Fitting an antibody Fv to a response regulator receiver domain

A surface that mixes small hydrophobic side chains with charged ones poses a chemical problem: a binder has to cover the nonpolar parts without stranding a charge away from water. The target here, a response regulator receiver domain-containing protein from Rhodospirillales, presented such a site. Its helices carried alanines, leucines and methionines among glutamates, while a neighbouring loop offered arginine, tyrosine and glycine.

Target sequence: MNVLIVEDEPLIAASVEDALSGAGINTRSAANAAEALALAERTRFDLALLDVRLGYGESGLMLAEMLLESHAVPTLLLTGLSELPDHVGSFVLGVLHKPFSGADVVAAVHAVRRVVAGQAVEQQPLNLTFYGGRRRDQQDVPAFMALA

Starting Fv: VH: DVQLQESGPSLVKPSQTLSLTCSVTGDSFSLLVISWIRKFPGNRLEYMGYVDDEDKTNYNPSLKSRISITRDTSKNQYYLDLNSVTTEDTATYYCANGFDPYWGQGTLVTVSA VL: DIVLTQSPATLSVTPGNSVSLSCRASQSVNLALHWYQQKSHESPRLLIKYASYRNSGIPSRFRGRGRGTRFRLSINSVETEDFGMYFCQQSDELPPTFGGGTKLEIK

A model of the two together, with the target as the first chain:
């Protein structure tokens, strides 16, 4: 499983890399949208972890949409924001809310792996939310996953 | 979808402060960055600066001593102040949302005695 | 500041023909190069983001390519509504800068 990490803060990016690498998950990191797109042109990724706020006023939301539409890379957002626009669920799997631990990131990636495979997710971090359905009672996927 | 509309005076005298307002309507709560761009006679575009959702600003160094970009989230308005204007500041002024496709319609400001 | 040089300054074309516009950056901007169209009496409209990614609602006759310092915008089978100004813009380094523009006009 190859995971793209898009985070402009080097220490946060390194922390996420260390946690995922320690769990046997391959990662590549980008500090901005241009680097992320350049990597996606050369390497197949199964998932992107994007900070909603990128440097220089860049939005992780726009990047998430481009990664899905042009590279078929689904996205989990990393954010401290309490609310995002309703339409975000049309191109983003879900949100892992800050603050999160390395264990939270690993658990979120495993939960995404099961959702994409159409499998039950019996446990997930409390700060992880999937769009398109409820995780507690049903195995719903976001609408764009149902079309894929 | 958001709409951006610039407003303010169309004529300003040299040495005065140019003050413009960008009013934002629509589905704007995910908008994190509002930028100001100006277009001079002769079609040259210049990025002036931005303010983000945390009130962080970044200004073009060529304007840094004269520019201020602020916001009022209760009114969904963003403000440009450009001090000590000269005739070289005559331009059409636009507000825009970051890399979003939405620019305002622009407002022509003439600096003339 | 990163200087963007657009060429040619003016292109005259008969509708139905294809054109290509150039933008050269004074240093690498990786993929952080965007294309705007501005018609008379209108605000700029984003056509292509990050060198090659068409913005939503942009017709497929518009194609961008390039990386680093050399970029091109192609318009296959130019239509009458395509006439106007075209600008490239970089977002790799602050402040963002624009090219001088290419005017596309009817021959």
């Amino acid at each position: 499983m190859n995971v793209l990490i898009v985070e402009d803060e080097p220490l946060i990016a390194a922390s996420v890399e260390d946690a995922l690498s320690g769990a046997g998950i391959n990662t590549r990191s980008a500090a901005n949208a241009a680097e992320a797109l350049a990597l996606a042109e050369r390497t197949r990724f199964d998932l992107a972890l994007l900070d909603v706020r990128l440097g220089y006023g860049e939005s992780g939301l726009m990047l998430a949409e481009m990664l899905l539409e042009s590279h078929a890379v689904p996205t989990l957002l990393l954010t401290g924001l309490s609310e995002l626009p309703d339409h975000v669920g049309s191109f983003v799997l879900g949100v892992l809310h800050k603050p999160f631990s390395g264990a939270d990131v690993v658990a979120a990636v495993h939960a995404v792996r099961r959702v994409v495979a159409g499998q039950a997710v019996e446990q997930q971090p409390l700060n992880l939310t999937f769009y398109g359905g409820r995780r507690r009672d049903q195995q719903d996927v976001p609408a764009f996953m149902a079309l894929a | 979808d958001v709409q951006l509309q610039e407003s303010g005076p169309s004529l300003v005298k040299p040495s005065q402060t140019l003050s413009l307002t960008c009013s934002v309507t629509g589905d704007s709560f995910s908008l994190l960055v509002i930028s100001w761009i100006r277009k001079f006679p002769g079609n040259r575009l210049e990025y002036m600066g931005y303010v983000d959702d945390e009130d962080k600003t970044n200004y073009n160094p060529s304007l840094k001593s004269r520019i201020s970009i602020t916001r009022d989230t209760s009114k969904n308005q963003y403000y440009l102040d450009l001090n000590s204007v000269t005739t070289e500041d005559t331009a059409t002024y636009y507000c825009a949302n970051g890399f979003d496709p939405y620019w305002g319609q622009g407002t022509l400001v003439t600096v003339s005695a | 500041d990163i200087v963007l040089t657009q060429s040619p300054a003016t292109l005259s074309v008969t509708p139905g023909n294809s054109v290509s516009l150039s933008c050269r950056a004074s240093q690498s901007v990786n993929l952080a190069l965007h294309w705007y169209q501005q018609k008379s009496h209108e605000s700029p409209r984003l056509l292509i983001k990050y060198a090659s990614y068409r913005n939503s609602g942009i017709p497929s006759r518009f194609r961008g390519r390039g990386r680093g310092t050399r970029f091109r915008l192609s318009i296959n089978s130019v239509e009458t509504e395509d006439f106007g100004m075209y600008f490239c813009q970089q977002s790799d380094e602050l402040p963002p800068t624009f090219g001088g523009g290419t005017k596309l006009e009817i021959k």

Structures and binding effects alike were computed, so they are plausible estimates from a model and were never measured. The prefixes H: and L: mark the antibody's heavy and light chains, and residues without a prefix belong to the target. Numbering is sequential along each chain. Each variant was made from, and compared with, the parent sequence, meaning the best design up to that point.

1. L:Y50->N: a far worse predicted binder. In the parent sequence, this CDR-L2 tyrosine lay against A33, A34, L37, M62 and M66 and hydrogen bonded to E58. With asparagine, the antibody could not be placed reliably on the target. Asparagine can form hydrogen bonds, but it probably lacked the reach and broad nonpolar face needed to span these helices. The tyrosine was kept.

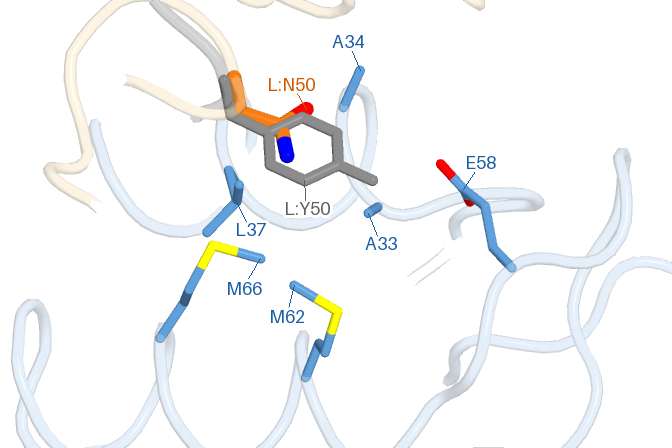
L:Y50->N is shown with A33, A34, L37, E58, M62 and M66, with the old side chain in gray, the new one in orange and target residues in blue. Throughout, dashed lines are the polar contacts of just the one model drawn; the text goes by what most predictions agree on, which may be fewer bonds.

2. The interaction made by the H:G98->R variant gained predicted strength over the parent sequence. Glycine at this CDR-H3 position had made no lasting contact, whereas arginine hydrogen bonded to the backbone of Y56. Adding a side chain apparently let the antibody reach a target loop that glycine could not. The mutation was carried forward.

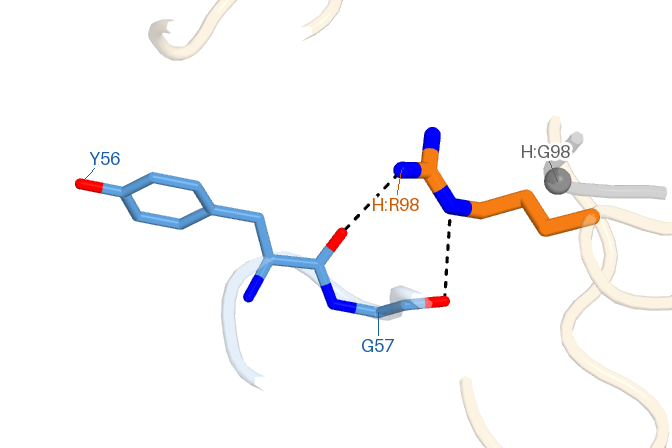
H:G98->R is shown beside target residues Y56 and G57.

3. Should L:Y50->I and L:Y53->A be made together, the prediction was that recognition of the target would deteriorate sharply. L:Y53 had rested on L37, M66 and S70 and hydrogen bonded to E41 and H71, extending the patch covered by L:Y50. No dependable binding arrangement emerged for the variant. Both rings and both hydroxyls were gone, so the cost could not be divided between the mutations. Neither was kept.

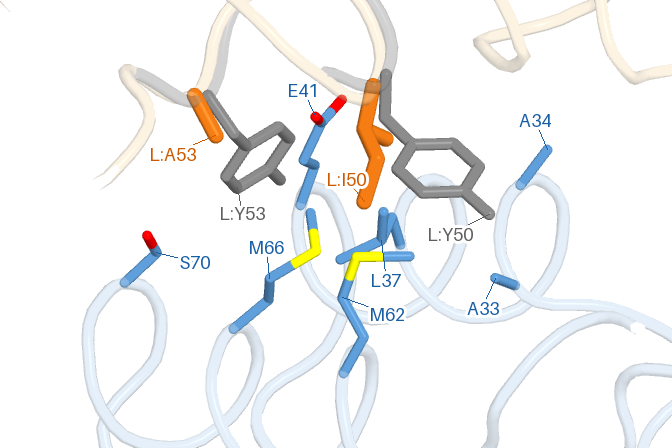
L:Y50->I and L:Y53->A are laid onto the earlier design's pose, near A33, A34, L37, E41, M62, M66 and S70.

4. As for L:L31->F with L:Y50->L, the antibody ended up binding far worse in the model. L:L31 in CDR-L1 had touched L37 and A38, but the variant's position was too uncertain to assign new contacts. Leucine could not reproduce the hydrogen bond from L:Y50 to E58, and the bulkier phenylalanine may have added strain of its own. The parent sequence stood.

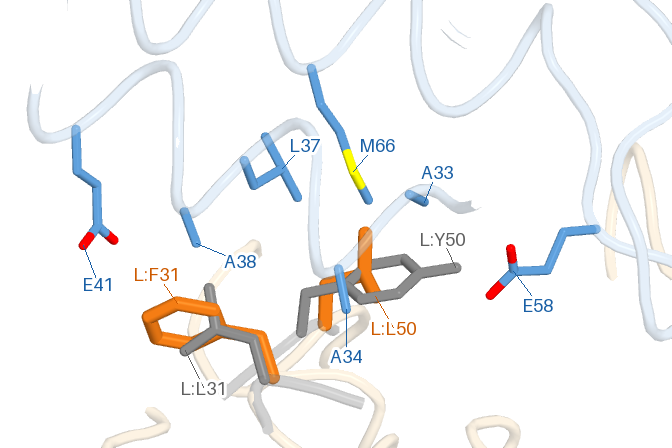
L:Y50->L and L:L31->F appear with A33, A34, L37, A38, E41, E58 and M66.

5. H:F99->L with L:D92->H: a better binder, by prediction. In CDR-H3, the phenylalanine had been lying against the polar E58 and S59, while the leucine met M62, a natural partner for an aliphatic side chain. In CDR-L3, position L:92 only grazed Y56 before and after, although the mutation removed a negative charge. Either change could have produced the gain, and both entered the parent sequence.

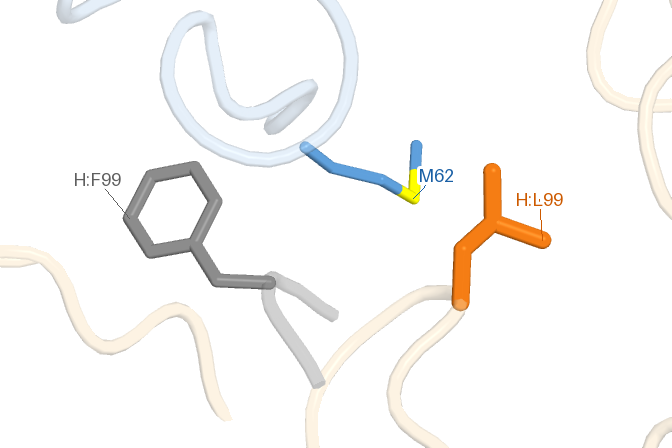
H:F99->L is shown beside M62, with the old binder laid onto the new pose.

6. The modelled interaction of the H:R98->G variant lost strength against the parent sequence. Returning to glycine removed the hydrogen bond to the Y56 backbone and the packing against G57, leaving no stable contact at this position. The reversion suggested that the side chain still contributed after its neighbour H:99 had changed. Arginine stayed.

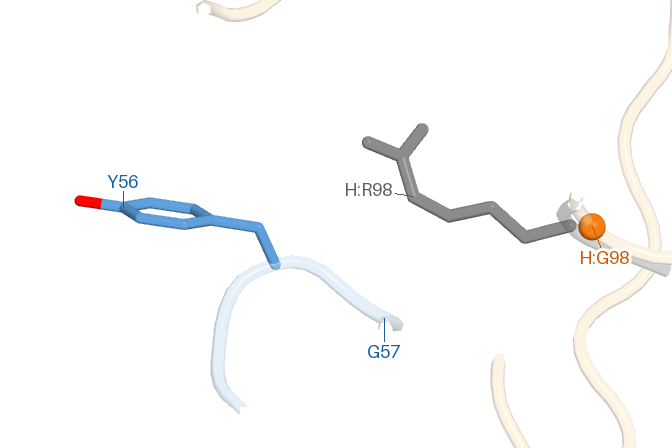
H:R98->G is shown next to Y56 and G57 of the target.

7. Should L:L31->I be made, recognition was expected to continue essentially unaltered. Leucine and isoleucine both covered A34, L37 and A38. The two are equal in size and similarly hydrophobic, and this stretch of helix seemed indifferent to where the side chain branched. The parent sequence retained leucine.

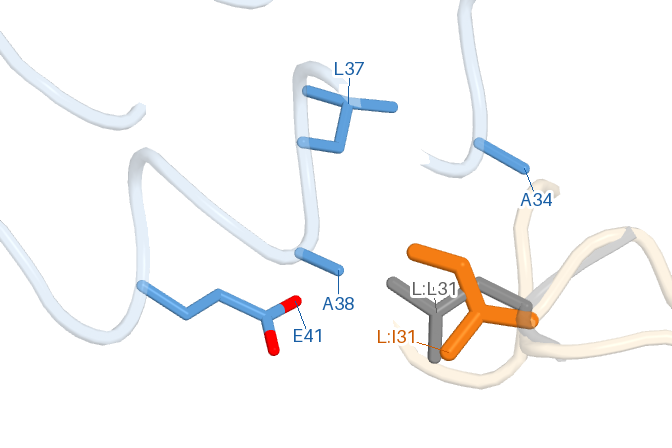
L:L31->I appears alongside A34, L37, A38 and E41.

8. As for H:L99->P, the antibody was predicted to bind about as well as before. Proline maintained the contact that leucine had made with M62. Although proline restricts the backbone and lacks an amide hydrogen, CDR-H3 appeared to accommodate it, perhaps because a compact nonpolar surface was enough here. The mutation was not adopted.

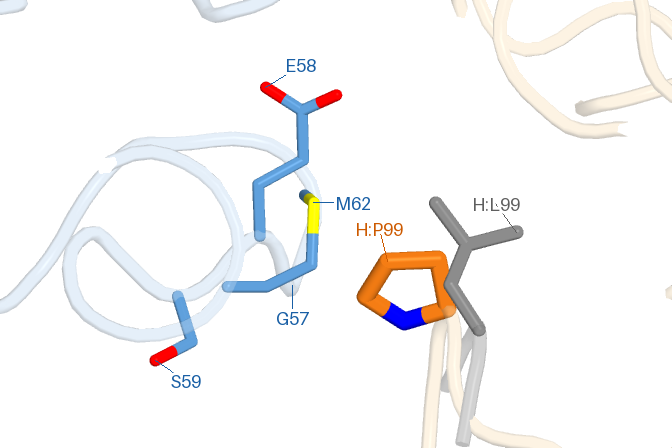
H:L99->P is shown with G57, E58, S59 and M62.

9. H:L31->A: a worse binder in the computation. This CDR-H1 leucine had nestled against V52 and L81, two hydrophobic residues in target loops, and alanine scarcely reached them. Trimming a side chain to a methyl group reveals what its outer atoms supplied, and here they probably buried useful nonpolar surface. Leucine was retained.

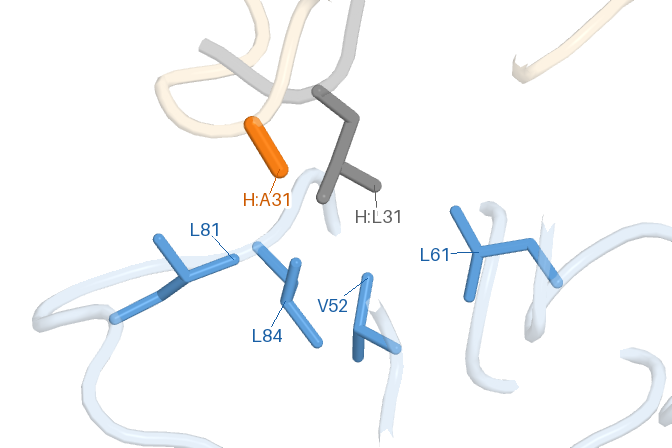
H:L31->A is shown among V52, L61, L81 and L84 of the target.

10. The interaction made by the variant carrying H:F29->L and L:K49->L was predicted to be weaker than that of the parent sequence. H:F29 in CDR-H1 had leaned on L61 and P85, and its replacement held no consistent contact, although H:S28 now met P85. In the light framework, leucine at L:49 kept the lysine's contact with M66 and added M62. The new contacts evidently did not make up for losing the ring, the charge or both. Both mutations were dropped.

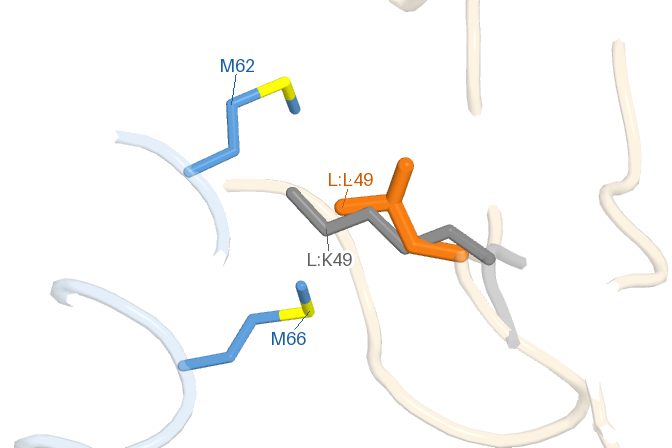
L:K49->L is shown beside M62 and M66.

11. Should H:R98->N be made, the model indicated that recognition would remain about the same. Asparagine only brushed G57 and S59, and the hydrogen bond to Y56 disappeared, as did the contacts of H:F29 with P85 and H:L99 with M62. These losses did not explain the level outcome. Since asparagine matched arginine where glycine had not, having a side chain, perhaps to restrain the loop, may have mattered more than that particular bond. Arginine remained in the parent sequence.

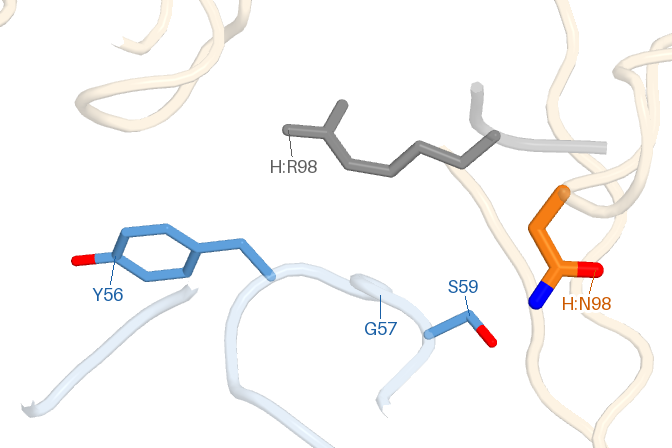
H:R98->N appears with Y56, G57 and S59.

12. As for H:I34->M with H:N58->H, computed binding ended up much as before. Neither position, in CDR-H1 and CDR-H2 respectively, engaged the target steadily with its old or new side chain. That was consistent with both lying outside the working interface, and neither mutation was carried forward.

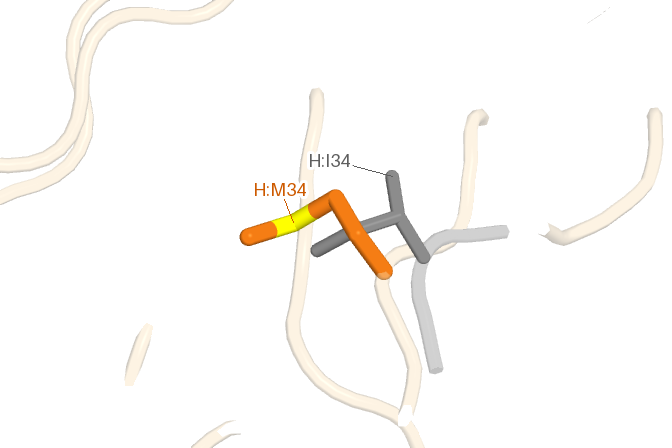
H:I34->M is shown with no target residue close enough to be drawn.

13. H:Y50->G with L:Y53->K: a far worse predicted binder. H:Y50 in CDR-H2 had only skimmed Y56 and G57, whereas L:Y53 had covered L37, M66 and S70 and hydrogen bonded to E41 and H71. The model found no trustworthy placement for the variant. Lysine might seem a good partner for E41, but it lacks a flat ring for packing, and glycine could also have loosened CDR-H2. The two effects could not be separated, and both tyrosines stayed.

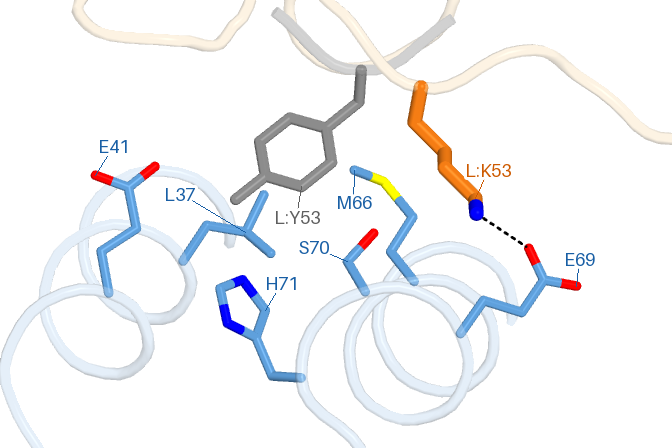
L:Y53->K is shown with L37, E41, M66, E69, S70 and H71.

14. The interaction made by the L:P96->F variant gained strength over the parent sequence in the model. Proline at this CDR-L3 position had made no persistent contact, but phenylalanine reached Y56, and elsewhere H:F29 picked up H87. The larger aromatic side chain probably filled space beside the target's tyrosine and buried more of its ring. This variant became the parent sequence.

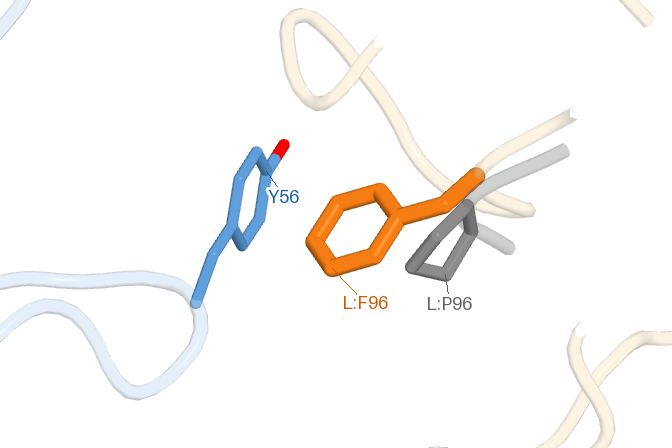
L:P96->F is shown next to Y56 of the target.

15. Should L:K49->I be made, recognition was predicted to deteriorate. Both side chains at this framework position lay against M66, so the contacts alone did not account for the loss. Lysine's charge may have suited a site bearing several glutamates, or its flexible, unbranched chain may have fitted better next to L:Y50. Either reading also agreed with the earlier variant containing L:K49->L. Lysine was kept.

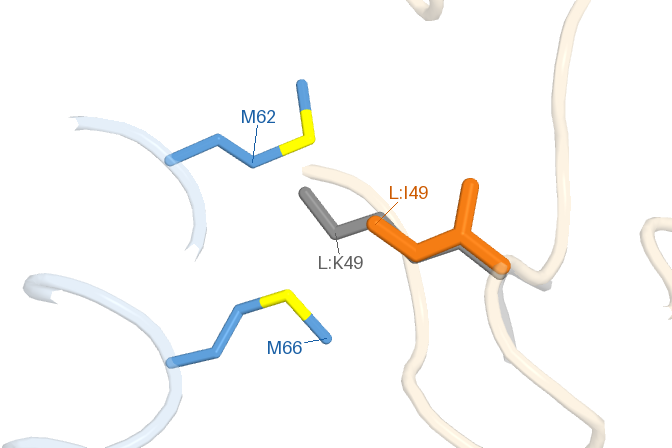
The best design was variant 14, which carried H:G98->R, H:F99->L, L:D92->H and L:P96->F. It was predicted to bind far better than the starting Fv, and its interface was modelled with confidence.

Final Fv: VH: DVQLQESGPSLVKPSQTLSLTCSVTGDSFSLLVISWIRKFPGNRLEYMGYVDDEDKTNYNPSLKSRISITRDTSKNQYYLDLNSVTTEDTATYYCANRLDPYWGQGTLVTVSA VL: DIVLTQSPATLSVTPGNSVSLSCRASQSVNLALHWYQQKSHESPRLLIKYASYRNSGIPSRFRGRGRGTRFRLSINSVETEDFGMYFCQQSHELPFTFGGGTKLEIK

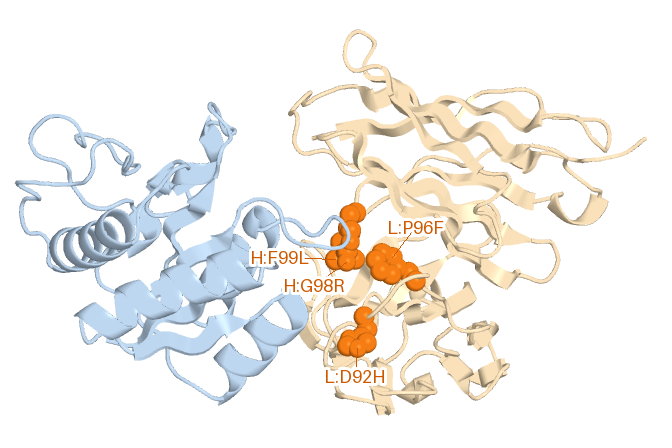
The whole final complex is shown with the target in pale blue, the binder in pale orange and the side chains that differ from the start as orange spheres.

On the target's helices, the predictions favored tyrosines at L:50 and L:53, which combined packing around L37 and M66 with hydrogen bonds to E58, E41 and H71. The evidence was most direct for L:Y50, since L:Y53 was only changed alongside other residues. Nearby, they favored lysine at L:49 and accepted either leucine or isoleucine at L:31.

Around the target's loops, the predictions favored phenylalanine at L:96 against Y56, a hydrophobic side chain with leucine's reach at H:31, and arginine or asparagine at H:98, where arginine formed a salt bridge with E58 in the final design. Leucine or proline served at H:99 against the helical M62. H:F29 against P85 and H87, and the salt bridges from H:D53 and H:E54 to R53 and from L:R67 to E41, also belonged to the interface, though their individual worth was not tested. The changes to avoid, by these predictions, were replacing the CDR-L2 tyrosines, shortening H:31 to alanine, leaving glycine at H:98 and putting a branched hydrophobic residue at L:49.